Mutating a minibinder against RimM

The target is ribosome maturation factor RimM from Flavobacteriales.

Target sequence: MQIEDCFLVGTVFKLHGYKGDVNIYNDNDILFNFNTIQFFLVEQNKSLVPFFIEKARHTKKNIILVKFDQINSEEEAKSILRNKIFLPNTFLPEMDKNEINKKELIGFQVIDSQLGELGKIEYINSETAQTLIYVGSNENEFCFPMHEQFILEIDEKSKIMQVEIPEELLKLN

Starting binder sequence: QKYSEEDLEDAQLKYQQAQEIFELIQDALKKPGLSEKEVKNLEKKLKAQAKMIQILGKIIQEILKNQ

In silico complex, binder last:
């Protein structure tokens, strides 16, 4: 696997804790789905070496907290500090799919289980610590956090998002 | 049960990705300086990818039979 067959994910920029966790800085806006992305390639000595993910999450938009199953101590984590992280280009559709899935929600009808039709998704703000969905109608405009506790179902074929949003949250707009 | 074109494309993509992971692990196992623990871990991952490739191959065949 050559570097030209891969894209840059980020760089290991600091350690976290004493059990081998590391922080990766990712300066693009792509959110990884760690149910499907189960490894990263770590550049070592001009080679790309697969490191398998035991657990990972975004702690911020541009920071990924990762525990690799091969790295179990602070000393082992130091061995990859400042190393570049890659994925093969064949994983670009997974990245585009995640990015496209958020952008594909634009135009979806939002239907609340109690309040009925709330309008269509016009804009999604991912630059905040919590992704915000902006919904517009002829009479009203509001936003709510993209959080699983509010979203009951997303039907991609009918382009409907079913939600249950506390009425107090809607009144803040 | 009828499968969509998207179901086939997704299965084919995942099949290709599993093959690449398998090859990456094979290449990693050829490198010098691996500890016995590292070799065992990589061999376990290699077996898992081989099984995933078999499962995805069967899924693709099932989809093609029902188009």
């Amino acid at each position: 696997m050559q570097i030209e067959d891969c894209f840059l994910v980020g760089t290991v920029f600091k350690l976290h804790g004493y059990k081998g966790d590391v922080n990766i800085y990712n300066d693009n806006d792509i959110l990884f789905n760690f149910n499907t992305i189960q490894f990263f390639l770590v550049e070592q000595n001009k080679s790309l070496v697969p490191f398998f993910i035991e657990k990972a999450r975004h702690t911020k938009k541009n920071i990924i907290l990762v525990k690799f199953d091969q790295i179990n101590s602070e000393e082992e984590a130091k061995s990859i500090l400042r190393n570049k992280i890659f994925l093969p280009n064949t994983f670009l559709p997974e990245m585009d799919k995640n990015e496209i899935n958020k952008k594909e929600l634009i135009g979806f009808q939002v239907i609340d289980s109690q309040l009925g039709e709330l309008g269509k998704i016009e804009y999604i703000n991912s630059e905040t610590a919590q992704t915000l969905i902006y919904v517009g109608s002829n009479e009203n405009e509001f936003c709510f956090p993209m959080h699983e506790q509010f979203i009951l179902e997303i039907d991609e074929k009918s382009k409907i998002m079913q939600v249950e949003i506390p009425e107090e949250l809607l009144k803040l707009n | 049960q009828k499968y969509s074109e998207e179901d086939l494309e997704d299965a084919q993509l995942k099949y290709q990705q599993a093959q690449e992971i398998f090859e990456l692990i094979q290449d990693a196992l050829k490198k010098p300086g691996l500890s016995e623990k590292e070799v065992k871990n990589l061999e376990k991952k290699l077996k898992a990818q081989a099984k995933m490739i078999q499962i995805l191959g069967k899924i693709i065949q099932e989809i093609l039979k029902n188009q």

All structures and outcomes here are computed, from an assessment of the interface in predicted complexes, and none is measured.

Q: What does I21G do in the binder's first helix?

A: It is predicted to bind worse than the starting design. Ile21 rests against the target's Phe39, Phe52 and Phe91, and with glycine the binder cannot be placed reliably. Glycine probably leaves these rings uncovered and may also loosen the helix.

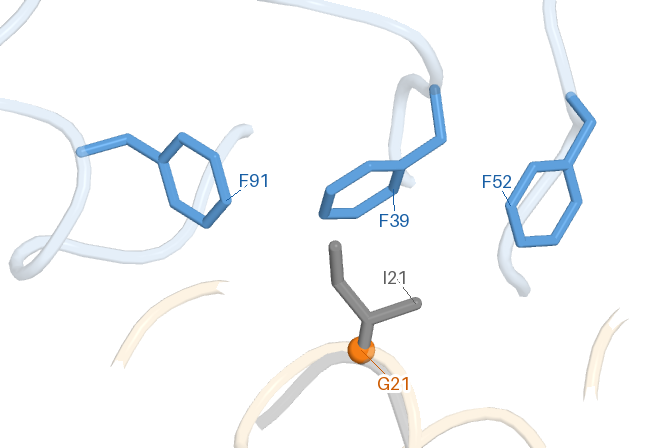
I21G overlaid on the earlier pose, with the old side chain gray, the new residue orange, and target Phe39, Phe52 and Phe91 blue. The close-ups each come from a single predicted structure, whose polar contacts are dashed; some don't hold up in repeat predictions, and the text doesn't count them.

Q: How does K31F, in the binder's loop, fare?

A: This variant is also predicted to bind worse. Lys31 only grazes target Ser47, Leu48 and Val49, and phenylalanine yields no dependable model of the complex. Such light contacts do not explain the loss.

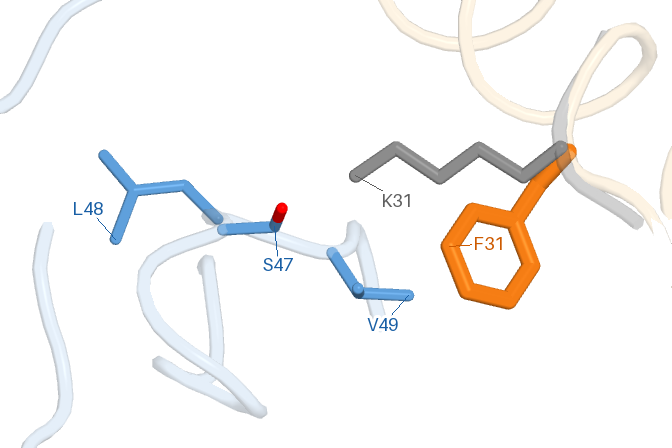
K31F overlaid on the earlier pose, beside target Ser47, Leu48 and Val49.

Q: What follows from I25E in the first helix?

A: Predicted binding is worse. Ile25 lies against target Phe52, while glutamate leaves the binder's placement uncertain. A charged group is probably costly to bury against that ring.

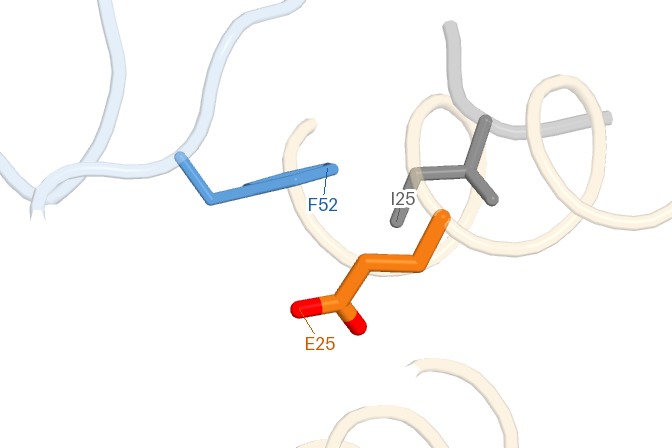
I25E with target Phe52.

Q: What happens with I21L?

A: The mutant is predicted to bind better and becomes the best design so far. The binder shifts, and Leu21 keeps target Phe39 and Phe52 while trading Phe91 for Thr128 and Ala129. Binder Gln17 also settles against target Thr90. Leucine is as large as isoleucine but branches farther from the backbone, a shape that may fit this patch more comfortably.

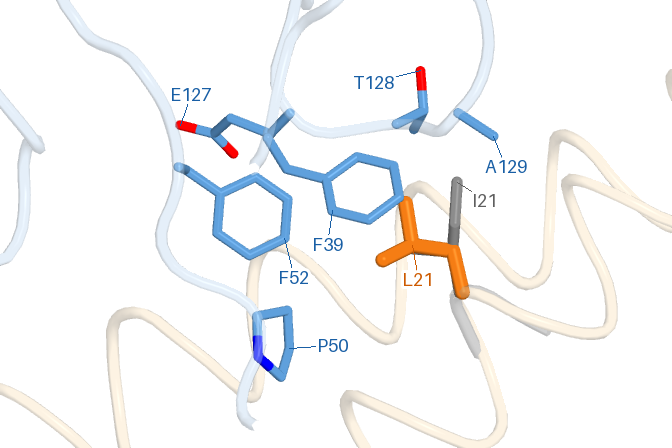
I21L, with the old binder overlaid on the new pose, among target Phe39, Pro50, Phe52, Glu127, Thr128 and Ala129.

Q: With Leu21 in place, what does K31M do?

A: It is predicted to bind about as well, and is not kept. In the shifted pose, Lys31 hydrogen-bonds to target Gln44 and touches Val49. Methionine retains only the Val49 contact, suggesting that the hydrogen bond adds little.

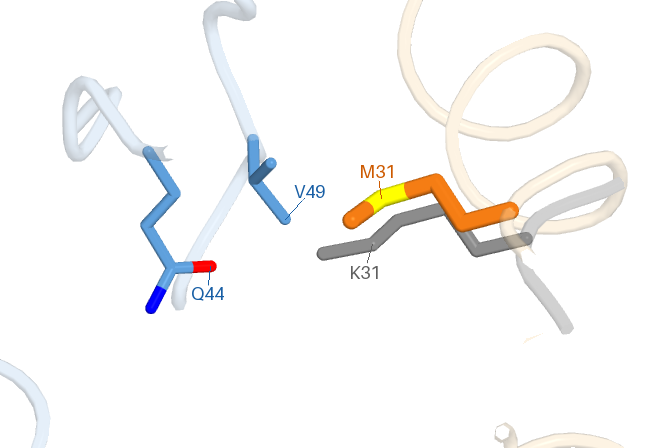
K31M with target Gln44 and Val49.

Q: How does I25Y compare with the best design so far?

A: It is predicted to bind far worse. Isoleucine's contact with target Phe52 gives way to a complex too uncertain to interpret. Tyrosine may be too bulky here, and together with the glutamate trial this suggests a need for a compact, nonpolar side chain.

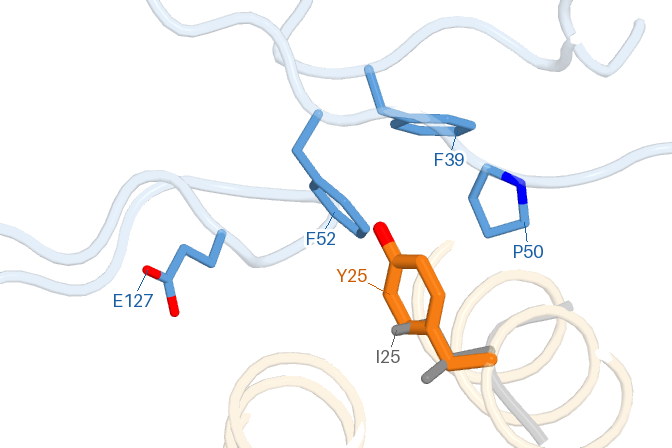
I25Y overlaid on the earlier pose, near target Phe39, Pro50, Phe52 and Glu127.

Q: What about L42Y in the binder's second helix?

A: This design is predicted to bind far better, and the mutation is carried forward. Leu42 hardly reaches target Gln70, whereas tyrosine hydrogen-bonds to both Gln70 and the backbone of Pro50. Elsewhere, binder Ile55 gains contact with target Leu172. Tyrosine's length and hydroxyl probably let it engage polar partners that leucine cannot use.

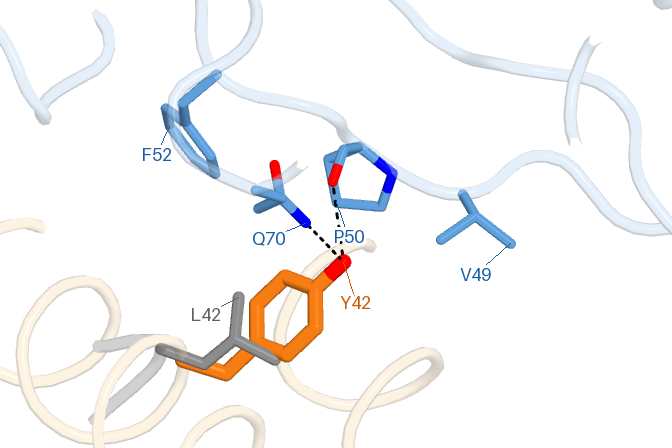
L42Y with target Val49, Pro50, Phe52 and Gln70.

Q: What is the effect of K65Q, near the binder's C-terminus?

A: Predicted binding is essentially unchanged, so lysine stays. Its salt bridge to target Glu168 disappears, and glutamine finds no lasting partner. Binder Ala28 gains contact with target Pro50 as binder Ile55 loses target Leu172. The salt bridge may be worth little because water competes for both charges.

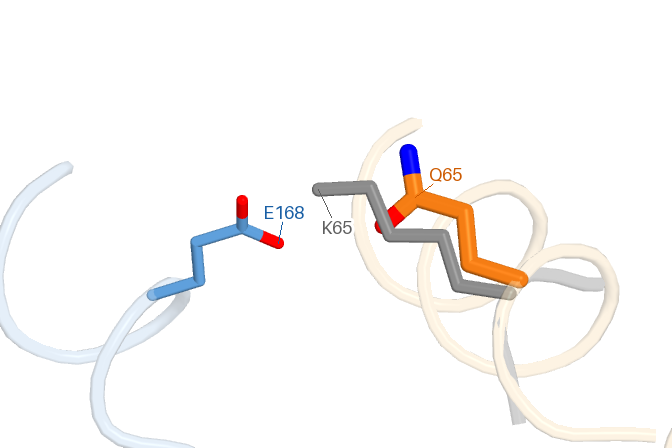
K65Q with target Glu168.

Q: How does the second helix take I59T?

A: The variant is predicted to bind about the same and is set aside. Ile59 touches target Pro145, Phe150 and Leu169, while the smaller, more polar threonine reaches only Phe150. Again binder Ala28 picks up target Pro50 and binder Ile55 leaves target Leu172. Full coverage of this patch seems unnecessary.

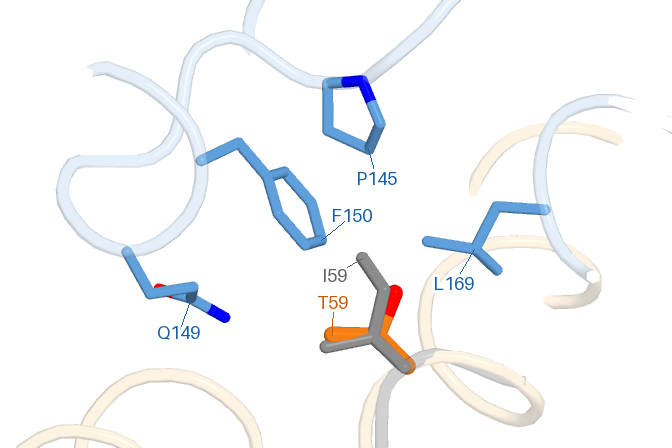
I59T with target Pro145, Gln149, Phe150 and Leu169.

Q: And I59L at the same position?

A: There is no real change in predicted binding, and Ile59 remains. Leucine holds target Phe150 and Leu169 but not Pro145, and binder Ile55 loses target Leu172. The position appears to tolerate modest changes of shape.

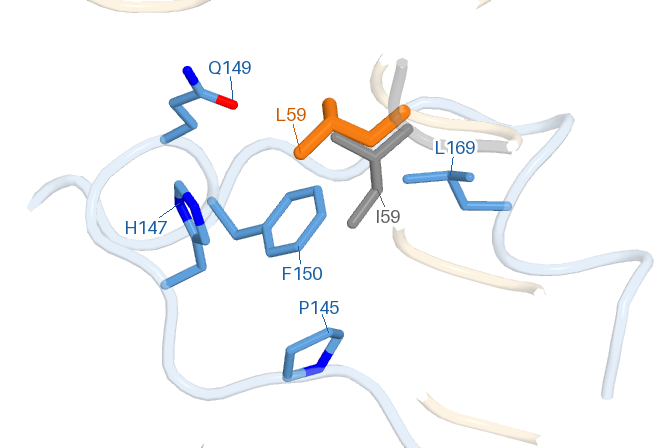
I59L with target Pro145, His147, Gln149, Phe150 and Leu169.

Q: Back in the first helix, what does L21A do?

A: It is predicted to bind far worse. Leu21 spans target Phe39, Phe52 and Ala129, but alanine reaches only Phe39. Binder Gln17 also loses its hydrogen bond to target Gln130, and binder Lys45 its packing and salt bridge with target Glu127. As the glycine trial suggested, this site seems to need hydrophobic bulk, which may also hold nearby contacts in place.

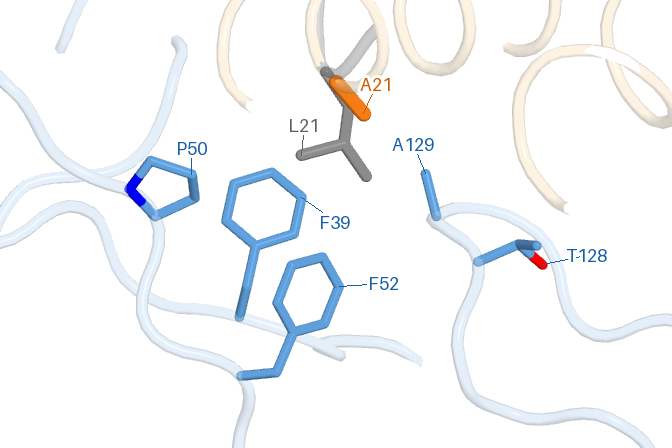
L21A with target Phe39, Pro50, Phe52, Thr128 and Ala129.

Q: What comes of A28L, late in the first helix?

A: Binding is predicted to be far worse. Ala28 just brushes target Val49 and Pro50, and leucine presses against Val49. That added contact does not itself explain the loss, though the gap may be too narrow to take leucine without strain.

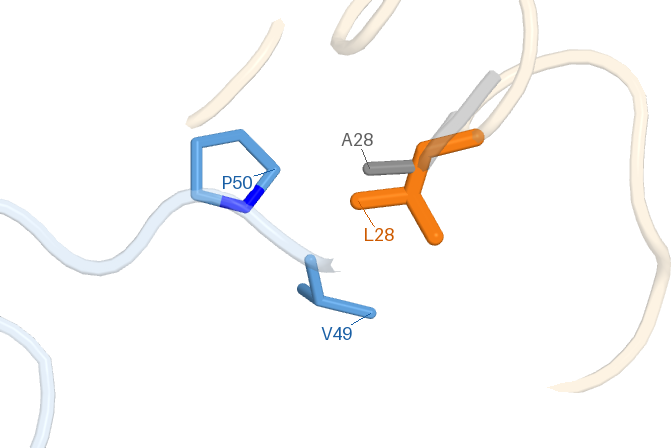
A28L with target Val49 and Pro50.

Q: How does Q17V, midway along that helix, turn out?

A: The mutant is predicted to bind far worse. Gln17 lies against target Thr90 and Phe91 and hydrogen-bonds to Glu94, Gln130 and the backbone of Thr90. With valine, no trustworthy arrangement emerges. Its short, nonpolar side chain cannot make those bonds, which probably accounts for the loss.

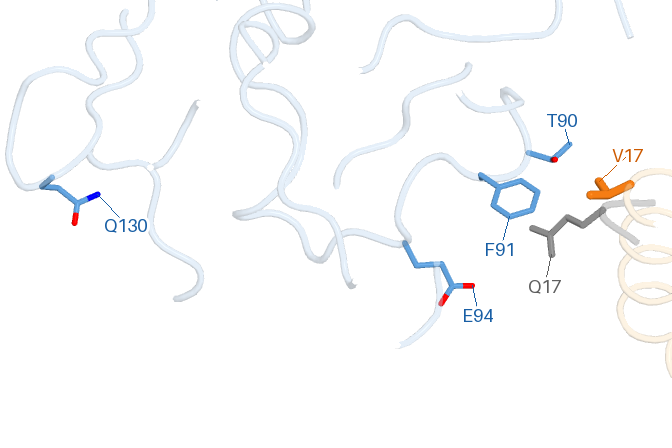
Q17V with target Thr90, Phe91, Glu94 and Gln130.

Q: What does L56V do in the second helix?

A: It is predicted to bind much as before and is not adopted. Leucine and valine both merely skim target Gln130 and His147, so shortening the side chain probably gives up little.

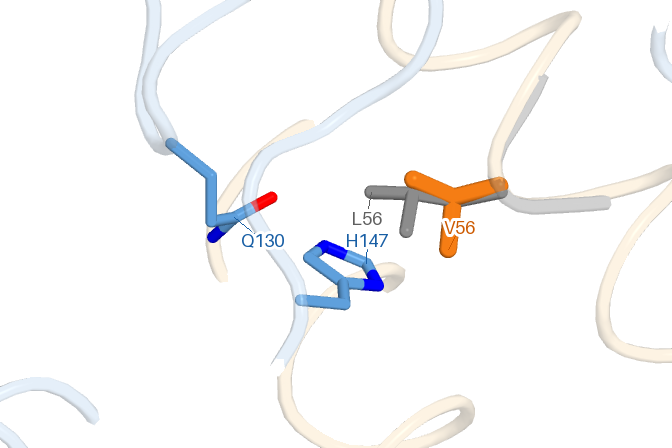
L56V with target Gln130 and His147.

Q: What about D10H, early in the first helix?

A: Predicted binding stays level, and aspartate is retained. Asp10 hydrogen-bonds to target His147, whereas histidine has no consistent partner. The pose moves, bringing binder Ala28, Asn41 and Tyr42 into contact with target Pro50, Asp69 and Phe52, respectively. Binder Lys14 leaves target Gln130 and His147 but also escapes the like charge of Lys97. These gains and losses may cancel.

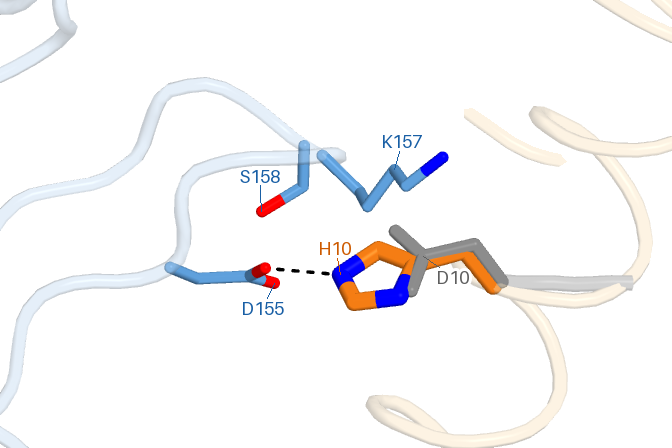
D10H, with the old binder overlaid on the new pose, and target Asp155, Lys157 and Ser158.

Q: How does L24W in the first helix fare?

A: It is predicted to bind worse. Leu24 sits against target Met1, Leu41 and Pro50, and tryptophan keeps these and adds Leu48. Binder Ala28 gains target Pro50, but binder Ile55 and Ile59 lose target Leu172 and Pro145, respectively. Similar losses are tolerated in other trials, so the contacts leave the cause unclear, although the large ring may fit awkwardly.

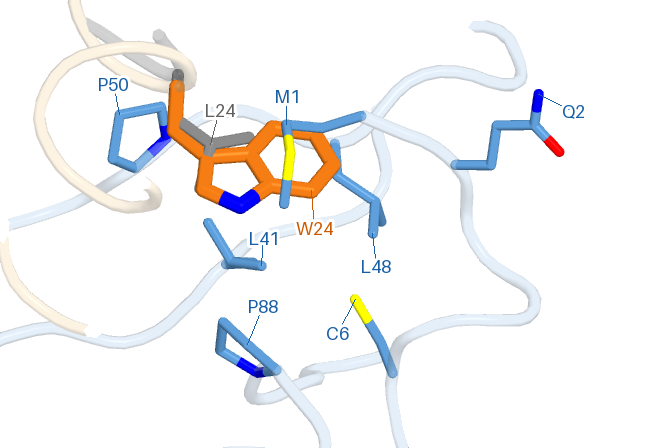
L24W with target Met1, Gln2, Cys6, Leu41, Leu48, Pro50 and Pro88.

Q: What happens with L56E?

A: The design is predicted to bind about equally well, so Leu56 stays. Glutamate turns a glancing contact with target His147 into a hydrogen bond, while binder Met52 and Ile55 lose target Pro145 and Leu172, respectively. The new bond may simply offset the lost packing.

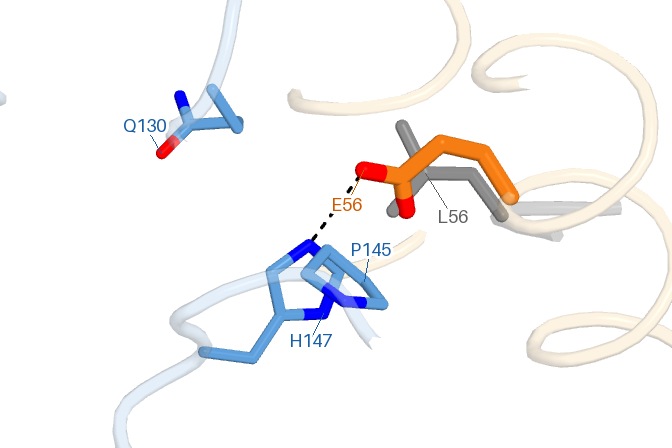
L56E with target Gln130, Pro145 and His147.

Q: What is the effect of K14H in the first helix?

A: It is predicted to bind better and is kept. Lys14 forms a salt bridge with target Glu94 but lies close to the target's positively charged Lys97. Histidine hydrogen-bonds to Glu94, stays against target Gln130 and His147, and adds a bond from its own backbone to Gln130. Being mostly neutral, it probably relieves the repulsion while preserving a polar link.

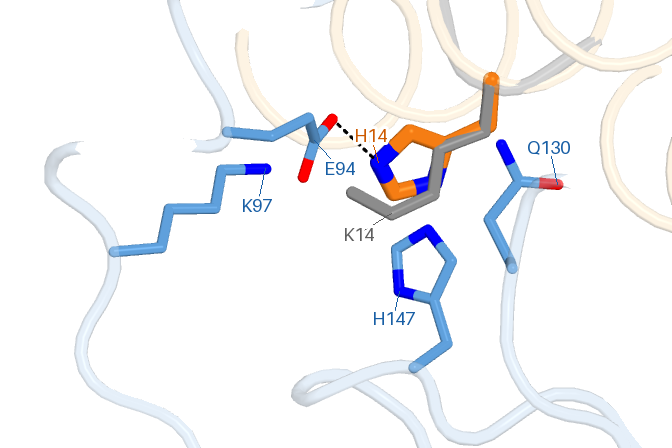
K14H with target Glu94, Lys97, Gln130 and His147.

The best design overall carries K14H/I21L/L42Y. It is predicted to bind far better than the start, and its interface is modelled with confidence.

Final binder sequence: QKYSEEDLEDAQLHYQQAQELFELIQDALKKPGLSEKEVKNYEKKLKAQAKMIQILGKIIQEILKNQ

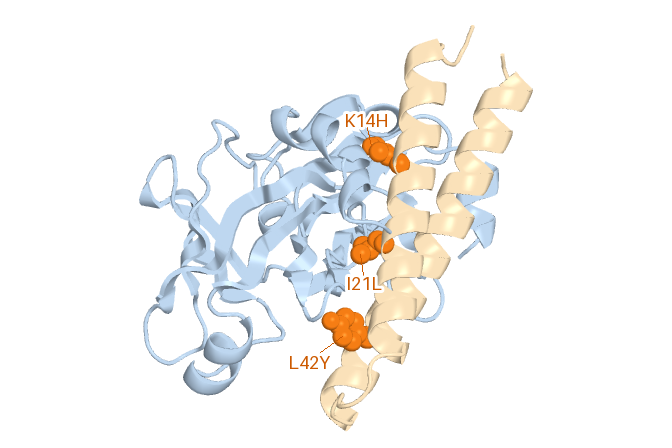
The final complex, with the target pale blue, the binder pale orange and the side chains that differ from the start as orange spheres.

Against RimM, the predictions favor a fitted hydrophobic center flanked by hydrogen bonds. Binder position 21 does best with leucine against target Phe39 and Phe52, supported by medium-sized aliphatic residues at binder positions 24 and 25 and a small one at 28. On one side, they favor binder Tyr42, which bonds to target Gln70 and the Pro50 backbone. On the other, they favor binder Gln17 and His14, which both bond to target Glu94 and Gln130.

Binder positions 10, 56, 59 and 65 tolerate the substitutions tried, and 31 accepts methionine. The predictions argue against shrinking position 21, enlarging 24 or 28, putting glutamate or tyrosine at 25 or phenylalanine at 31, and removing the polar side chain at 17. They also suggest keeping positive charge away from target Lys97.